Researcher: The target is the large ribosomal subunit protein uL29 from Cyanophyceae, possibly one domain of it, and the binder is a minibinder of 93 residues. How does the starting design sit?
Target: MALPKVKDILNLSAEEIAEQIVEVKRELFQLRFQLATRQLEKPHEFKHKKHRLAQLLTLERQVNPQLKTRKAKLREKAKAAKAEAAKAKAAS
Starting binder: PSAVERLERLVEEIIRLIREFAENGESSRREMERLQERLFQLQLFFEEVEDEDIIELFERAFERIIEEMGDYPGILGAFREVLIELLDEYLND

Modelled complex:
Amino acid sequence: MALPKVKDILNLSAEEIAEQIVEVKRELFQLRFQLATRQLEKPHEFKHKKHRLAQLLTLERQVNPQLKTRKAKLREKAKAAKAEAAKAKAAS
Amino acid sequence: PSAVERLERLVEEIIRLIREFAENGESSRREMERLQERLFQLQLFFEEVEDEDIIELFERAFERIIEEMGDYPGILGAFREVLIELLDEYLND
């Protein structure tokens, strides 16, 4: 059975997914500047690229489940710090 | 190089690019694109950082860059507004 291997995943290795994430982030960054300089003619492109980025980030986690974002890592550190403080208070 | 050294080098390059772009009357598309790319690299680096102490250094770095842009109207003024918005989004997301 010749499935399309997986639409974007099999056509995109983990490295290619990471490259596309950076490229979409770069495009979003450029669109922000175009909007700020009133050069952006199609403001819906901004929303569509945000959606594309969300899709790519989901694919990235599926291919590499050990990868965590900086925000996720910071949230984990904050939870750990709160848990340590609560544990110390409970032990007193 | 340490994360602090990498940040300082990037910030110094960004400030230099701002001054060059302003000195050339904001007329060089190539200089504008270099500045945008380095600002994008700063954003990517900020997203990599896991150490809260270094995150505070990033906040100060953004403030330095925003201050440097504040004396130049036109495109640099618009870039300053973008950076303020990005910083607010990352702090509130």

Modeller: Helices 2 and 4 of the binder lie against a helix of the target. Binder F40 covers the target's V22, K25, R26 and F29, while binder V82 and L86 cover F29, R32 and F33. Around this greasy strip, binder acids face target bases: E37 with R26, E47 with K25, E89 with R32. Further along, E50 pairs with K73 and D93 with K71. All of this, poses and rankings alike, is computed from modelled structures, and no binding has been measured.

Researcher: Take E to N at position 48 in helix 2 and L to V at position 86 in helix 4. How does the design fare?

Modeller: It ranks level with the parent, which stays. E48 only grazes the target's R70, and N48 has no steady contact. L86 rests on F29 and R32, whereas the smaller V86 just brushes R32. The lost contact at 86 has no visible cost here, and the contacts don't say why.

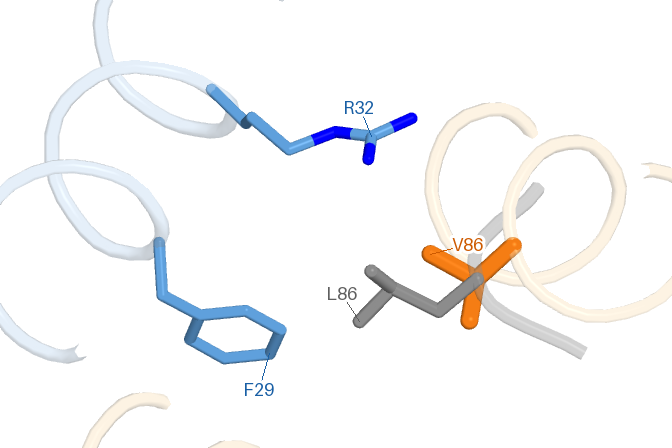
L to V at position 86, with the old side chain gray, the new one orange and the target's F29 and R32 blue. Here and below, any dashes link polar atoms that lie close in one sampled model; the discussion ignores those that don't recur across predictions.

Researcher: Next, L to Q at position 39 in helix 2, with E to D at position 52 in helix 3?

Modeller: This pair ranks worse, so the parent is kept. L39 lies on the target's F29; E52 has no steady contact. The model gives no trustworthy pose for the variant, so its new contacts can't be read. Probably polar Q39 suits an aromatic neighbour less well than leucine, though the two mutations aren't separated.

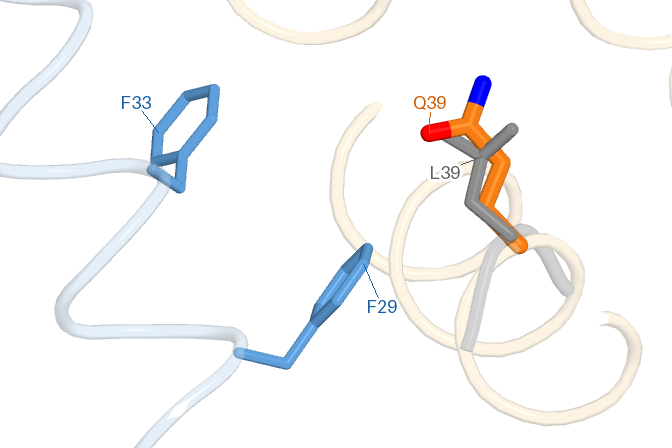
L to Q at position 39, near the target's F29 and F33.

Researcher: What about E to D at position 67 in helix 3 and E to Q at position 81 in helix 4?

Modeller: The design ranks better and becomes the parent. Neither position has a steady target contact before or after, so the interface doesn't explain the gain. The first mutation keeps an acid and the second removes one, but which matters is open.

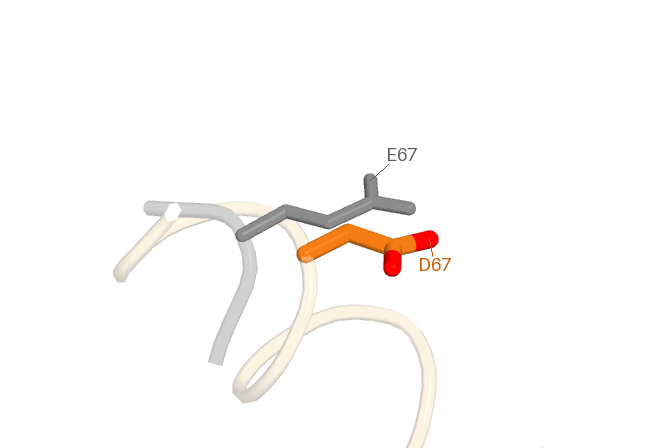
E to D at position 67, with no target residue close enough to be drawn.

Researcher: Now E to Y at position 37 and L to W at position 86?

Modeller: It is predicted to bind much more weakly, and the parent stands. E37 pairs with the target's R26, and L86 covers F29 and R32. No reliable pose emerges for the variant. Tyrosine cannot replace the acid's charge opposite R26, and W86 is far bulkier than leucine; either could plausibly hurt.

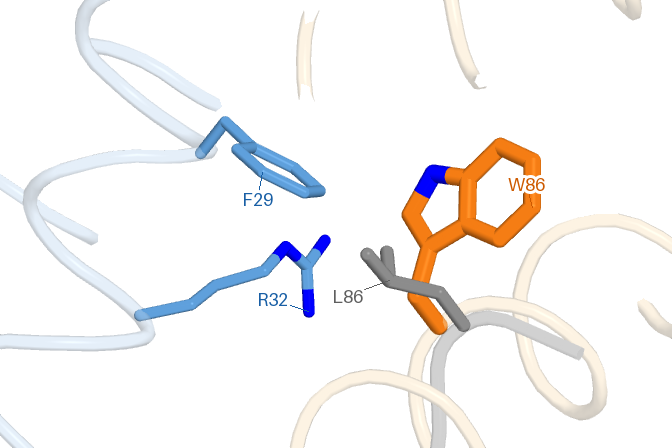
L to W at position 86, near the target's F29 and R32.

Researcher: Four together: Q to N at position 43, F to I at 46, L to I at 86 and N to T at 92?

Modeller: The set is computed to be unfavorable and is dropped. N43 still touches the target's F29, and I86 keeps F29 but loses R32. Position 92 has no steady contact either way. The clearest change is at 46, where F46 lies on R70 and its backbone hydrogen-bonds there, while I46 holds nothing steadily. Losing the large aromatic ring may contribute.

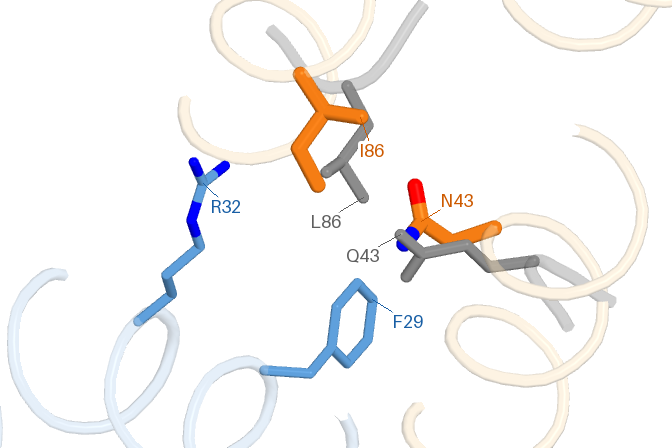
L to I at position 86 and Q to N at position 43, near the target's F29 and R32.

Researcher: And E to K at position 47, E to A at position 50 in the loop, and F to W at position 79 in helix 4?

Modeller: This ranks worse, leaving the parent unchanged. E47 and E50 form salt bridges with the target's K25 and K73, and F79 lies on F33. The variant's placement is too uncertain to read. K47 would put positive charge opposite K25, a likely handicap, but the other two mutations may share the blame.

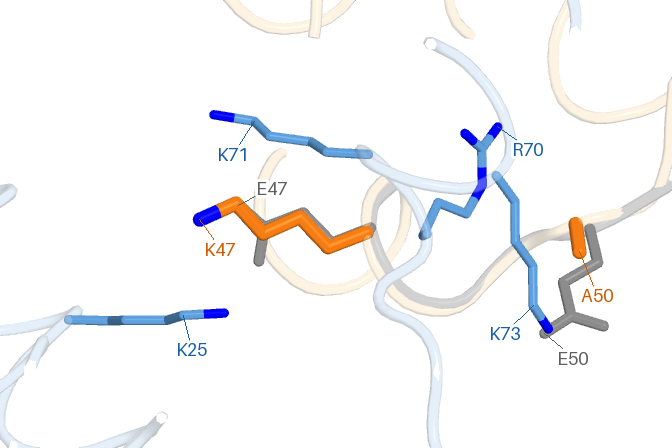
E to A at position 50 and E to K at position 47, laid onto the earlier pose, near the target's K25, R70, K71 and K73.

Researcher: Then E to F at position 59 and E to Q at position 63, both in helix 3, plus D to Q at position 93?

Modeller: The trio is strongly favored by the calculation and becomes the parent. None of the three positions has a steady contact beforehand. Afterwards F59 covers the target's A78, A81 and K82, Q63 reaches K89, and Q93 rests on R75. The pose also shifts: E50 now pairs with R70 and touches L74, F46 reaches A78, and L39 lets go of F33. The extra contact from helix 3 probably helps, but no single mutation can claim the gain.

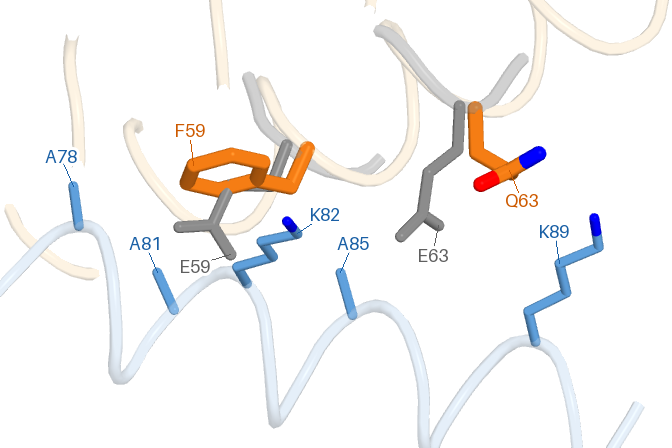
E to F at position 59 and E to Q at position 63, with the old binder laid onto the new pose, near the target's A78, A81, K82, A85 and K89.

Researcher: On that parent, Q to S at position 41, E to Q at 50, E to M at 56 and L to I at 91?

Modeller: The combination ranks worse and is set aside. Q50 swaps a salt bridge with the target's R70 for a hydrogen bond, and S41 loses a faint touch on R26. M56 moves from the target's E84, an acid beside an acid, to A81. I91 keeps A78 and K79 and adds K82, but its backbone no longer hydrogen-bonds to K79. Losing the charge at 50 is a plausible cost, though not an isolated one.

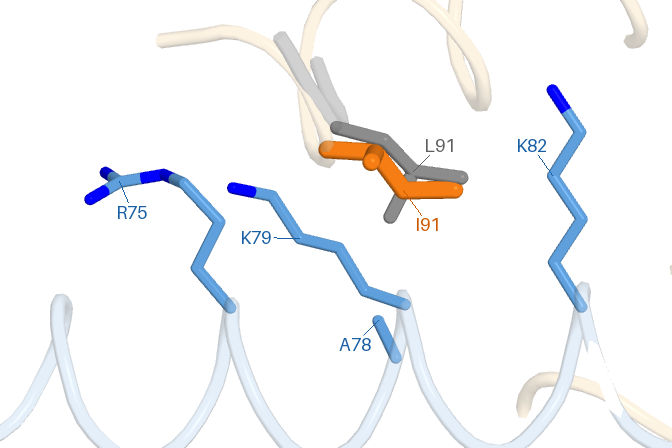
L to I at position 91, near the target's R75, A78, K79 and K82.

Researcher: F to R at position 40, E to D at 50, E to Y at 89 and L to I at 91?

Modeller: This one ranks far worse, and the parent holds. F40 covers the target's V22, K25, R26 and F29, and E89 pairs with R32. The variant has no dependable pose. R40 would bring positive charge towards K25 and R26, and Y89 gives up the charge facing R32, so repulsion and lost pairing are likely contributors.

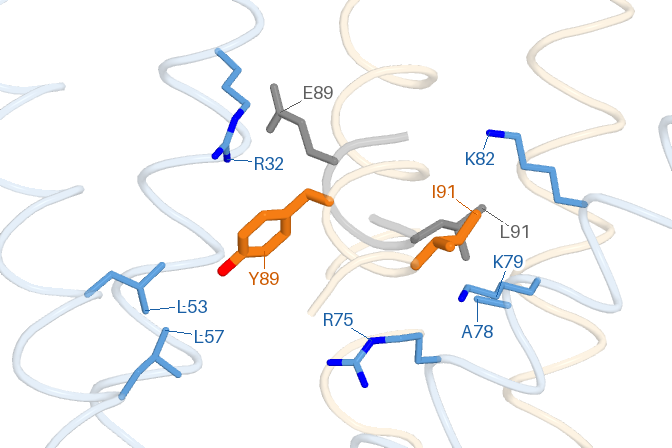
L to I at position 91 and E to Y at position 89, near the target's R32, L53, L57, R75, A78, K79 and K82.

Researcher: F to L at position 40, V to D at position 49 in the loop, and F to A at position 79?

Modeller: Strongly disfavored by the calculation; the parent is unchanged. F40 holds its four-residue patch, F79 lies on the target's F33 and T37, and V49 just grazes L74. With no settled pose, the new contacts are unknown. Two aromatic rings disappear at once, which probably weakens the greasy core, but the share of each is unclear.

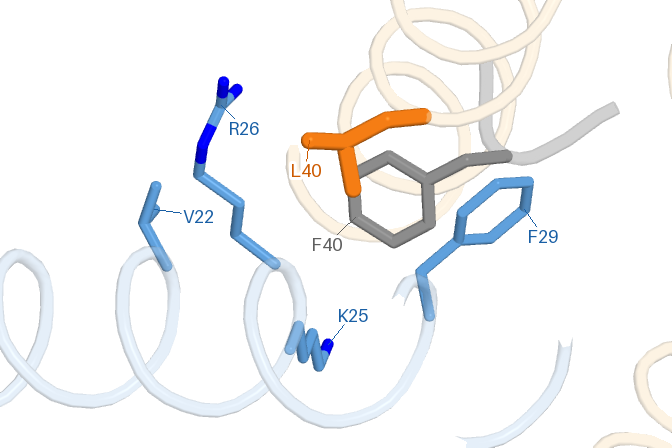
F to L at position 40, near the target's V22, K25, R26 and F29.

Researcher: A milder pair: V to I at position 49 and I to V at position 55 in helix 3?

Modeller: It ranks worse, so neither is adopted. I49 grazes the target's L74 just as V49 does. At 55, isoleucine touches A78 and A81, while the smaller valine touches K77 and A78. E50 also loses L74. The reduced bulk at 55 may matter, but the contact changes are modest.

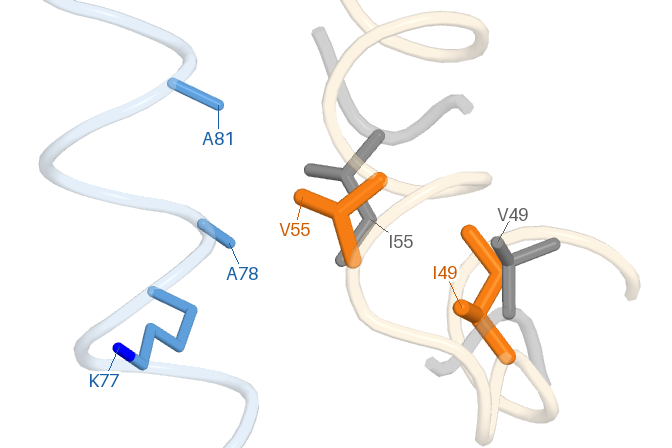
I to V at position 55 and V to I at position 49, near the target's K77, A78 and A81.

Researcher: Q to L at position 63, D to E at 88, L to F at 91 and N to V at 92?

Modeller: The design is predicted to bind far more weakly, and the parent remains. L63 loses the target's K89, and E88 loses the salt bridge that D88 makes with K82. F91 trades A78 and K79 for L74, while V92 grazes R75 instead of K79. The pose shifts too, costing E50 its salt bridge with R70. The lost polar and charged contacts plausibly hurt, without singling out one mutation.

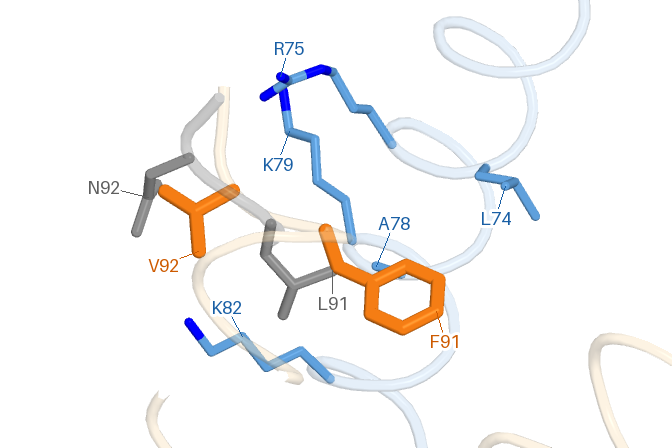
L to F at position 91 and N to V at position 92, near the target's L74, R75, A78, K79 and K82.

Researcher: E to L at position 47 and E to R at position 85 in helix 4?

Modeller: The pair ranks far worse, and the parent is retained. E47 pairs with the target's K25 and E85 with R32. The variant can't be placed confidently. One mutation removes a negative charge and the other reverses it against a basic residue, so lost attraction is the likely reason.

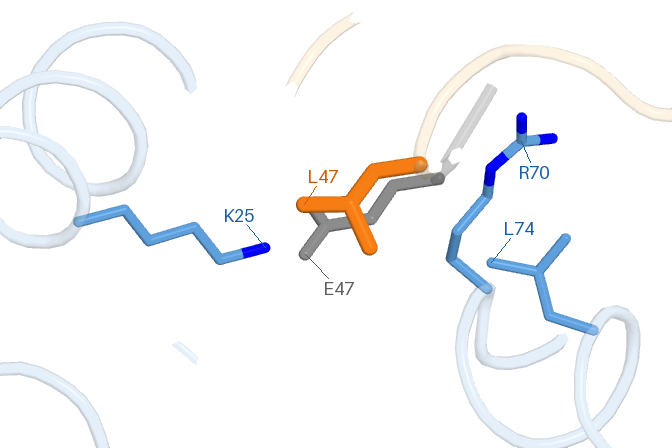
E to L at position 47, near the target's K25, R70 and L74.

Researcher: D to E at position 51 in the loop, V to T at 82 and L to I at 91?

Modeller: No real change: it ranks about equal to the parent, which stays. E51 gains a faint touch on the target's L74. T82 keeps R32 but exchanges F33 for F29, and I91 keeps A78 and K79 without the backbone hydrogen bond to K79. Contacts lost and gained elsewhere may simply offset one another.

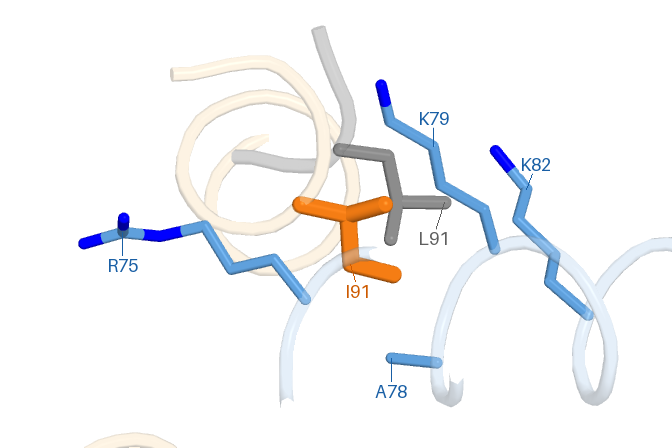
L to I at position 91, near the target's R75, A78, K79 and K82.

Researcher: L to M at position 39, L to E at 44 in helix 2, and L to G at 91?

Modeller: The calculation strongly disfavors this set, and the parent is kept. L39 touches the target's F29, L44 touches V22, and L91 rests on A78 and K79. No pose can be trusted for the variant. E44 would set a charge against a greasy valine, and G91 has no side chain to offer; both are plausible faults.

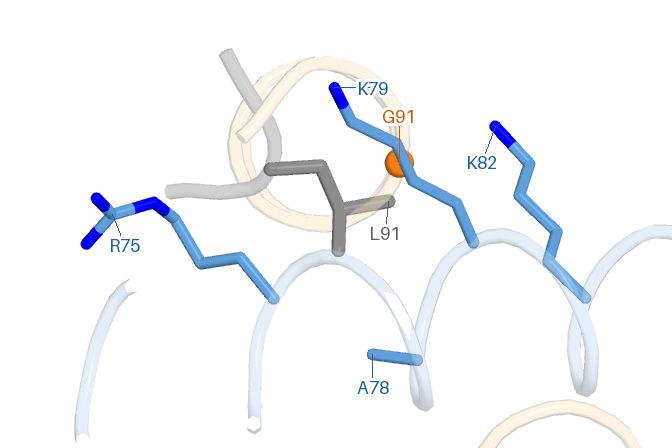
L to G at position 91, laid onto the earlier pose, near the target's R75, A78, K79 and K82.

Researcher: F to L at position 40 again, now with F to L at 59 and E to D at 85?

Modeller: It ranks far worse, and the parent doesn't change. F40 and F59 cover separate patches, the second made of the target's A78, A81 and K82, and E85 pairs with R32. The variant's pose is unresolved. Two rings are lost, and D85, though still acidic, is shorter, so reduced contact is a reasonable inference.

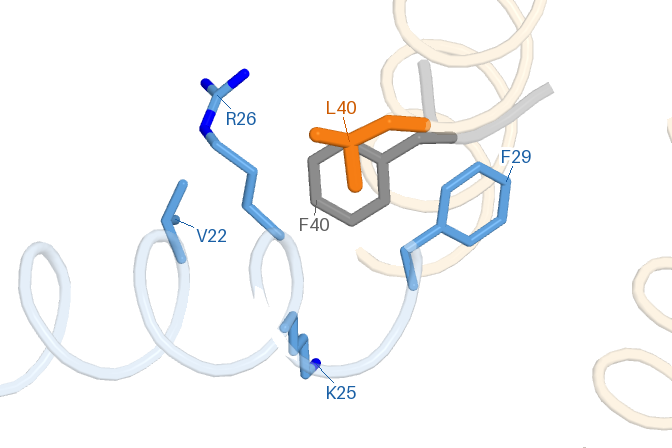
F to L at position 40, near the target's V22, K25, R26 and F29.

Researcher: What if the ring stays, with F to Y at position 40, R to Q at 60 and N to E at 92?

Modeller: This too is computed to be highly unfavorable, and the parent stays. F40 holds the same patch, R60 lies on the target's A85, and N92 grazes K79. Again there is no firm pose. Y40 keeps the ring but adds a polar hydroxyl, which may not suit V22 and F29; the other mutations could also contribute.

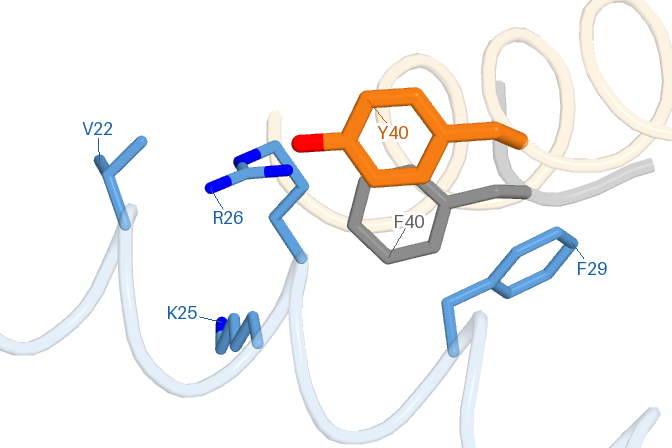
F to Y at position 40, near the target's V22, K25, R26 and F29.

Researcher: Q to M at position 36 in helix 2, L to I at 44, E to D at 56 and L to I at 91?

Modeller: The set ranks better and becomes the parent. Q36 touches the target's F33, while M36 touches both F29 and F33. I44 moves from V22 to K25, and D56 no longer crowds E84, grazing A81 instead. I91 keeps A78 and K79 but not the backbone hydrogen bond. Methionine's greasier side chain probably suits the two phenylalanines, though credit belongs to the set.

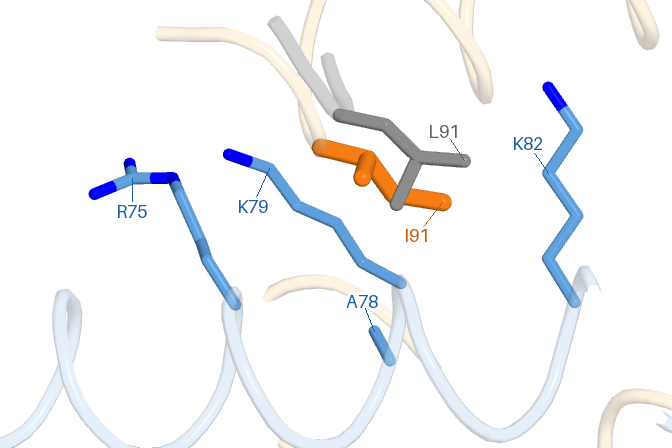
L to I at position 91, near the target's R75, A78, K79 and K82.

Researcher: E to A at position 33 and F to H at 46, both in helix 2, with I to K at 75 in helix 4?

Modeller: It ranks far worse, so the parent stands. E33 has no steady contact, F46 lies on the target's A78, and I75 on F33. The variant yields no credible pose. K75 would bring charge to an aromatic neighbour, and H46 is more polar than phenylalanine; either may disrupt the greasy contacts.

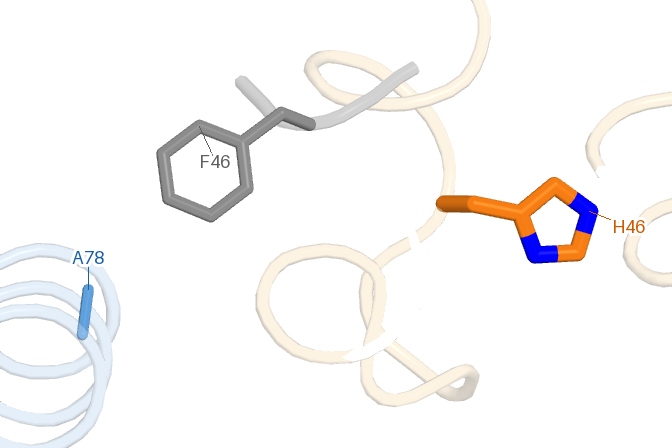
F to H at position 46, laid onto the earlier pose, near the target's A78.

Researcher: Which design is best overall, and what does this target want?

Modeller: The best is the parent carrying M36, I44, D56 and I91, along with the earlier F59, Q63, D67, Q81 and Q93. It ranks far better than the starting design.
Best binder: PSAVERLERLVEEIIRLIREFAENGESSRREMERLMERLFQLQIFFEEVEDEDIIDLFFRAFQRIIDEMGDYPGILGAFRQVLIELLDEYINQ

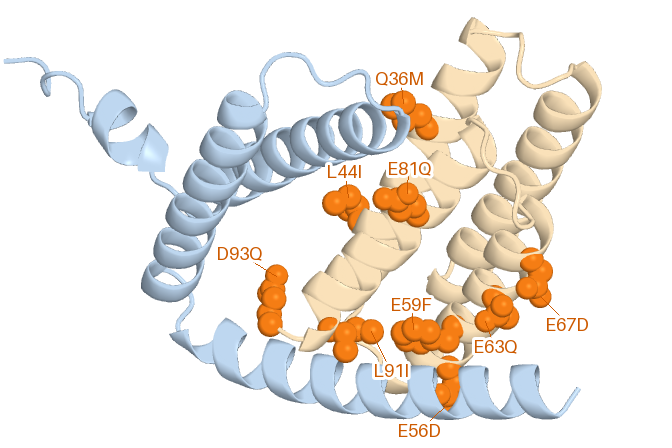
The whole final complex, with the target pale blue, the binder pale orange and the side chains that differ from the start as orange spheres.

Researcher: And the lessons for someone designing against it?

Modeller: The predictions favor a greasy core ringed by acids. In the core, F40 covers the target's V22, K25, R26 and F29, with M36, L39, F79, V82 and L86 around F29 and F33. Keep phenylalanine at 40: leucine, tyrosine and arginine all appear only in designs that rank far worse, though always with other mutations. Positions 82 and 86 look more forgiving, since T82 and V86 each occur in a design that ranks level, but W86 and I86 sit in losing sets.

On the target's second patch, F59 and I55 meet A78 and its neighbours, and I91 meets A78 and K79. Large greasy side chains seem to suit it. At 91, isoleucine appears in designs with every kind of result, so its own effect is unsettled, while phenylalanine and glycine appear only in poor ones.

Around the edges, keep acids facing bases: E37 to R26, E47 to K25, E85 and E89 to R32, D88 to K82. Every replacement tried at these positions belongs to a losing design, even the acid-for-acid swaps at 85 and 88, so length may matter as well as charge. Avoid positive charge facing K25, R26 or R32, and polar or charged side chains against F29 and F33. Because the mutations came in groups, these are leanings of the calculation, not proven rules.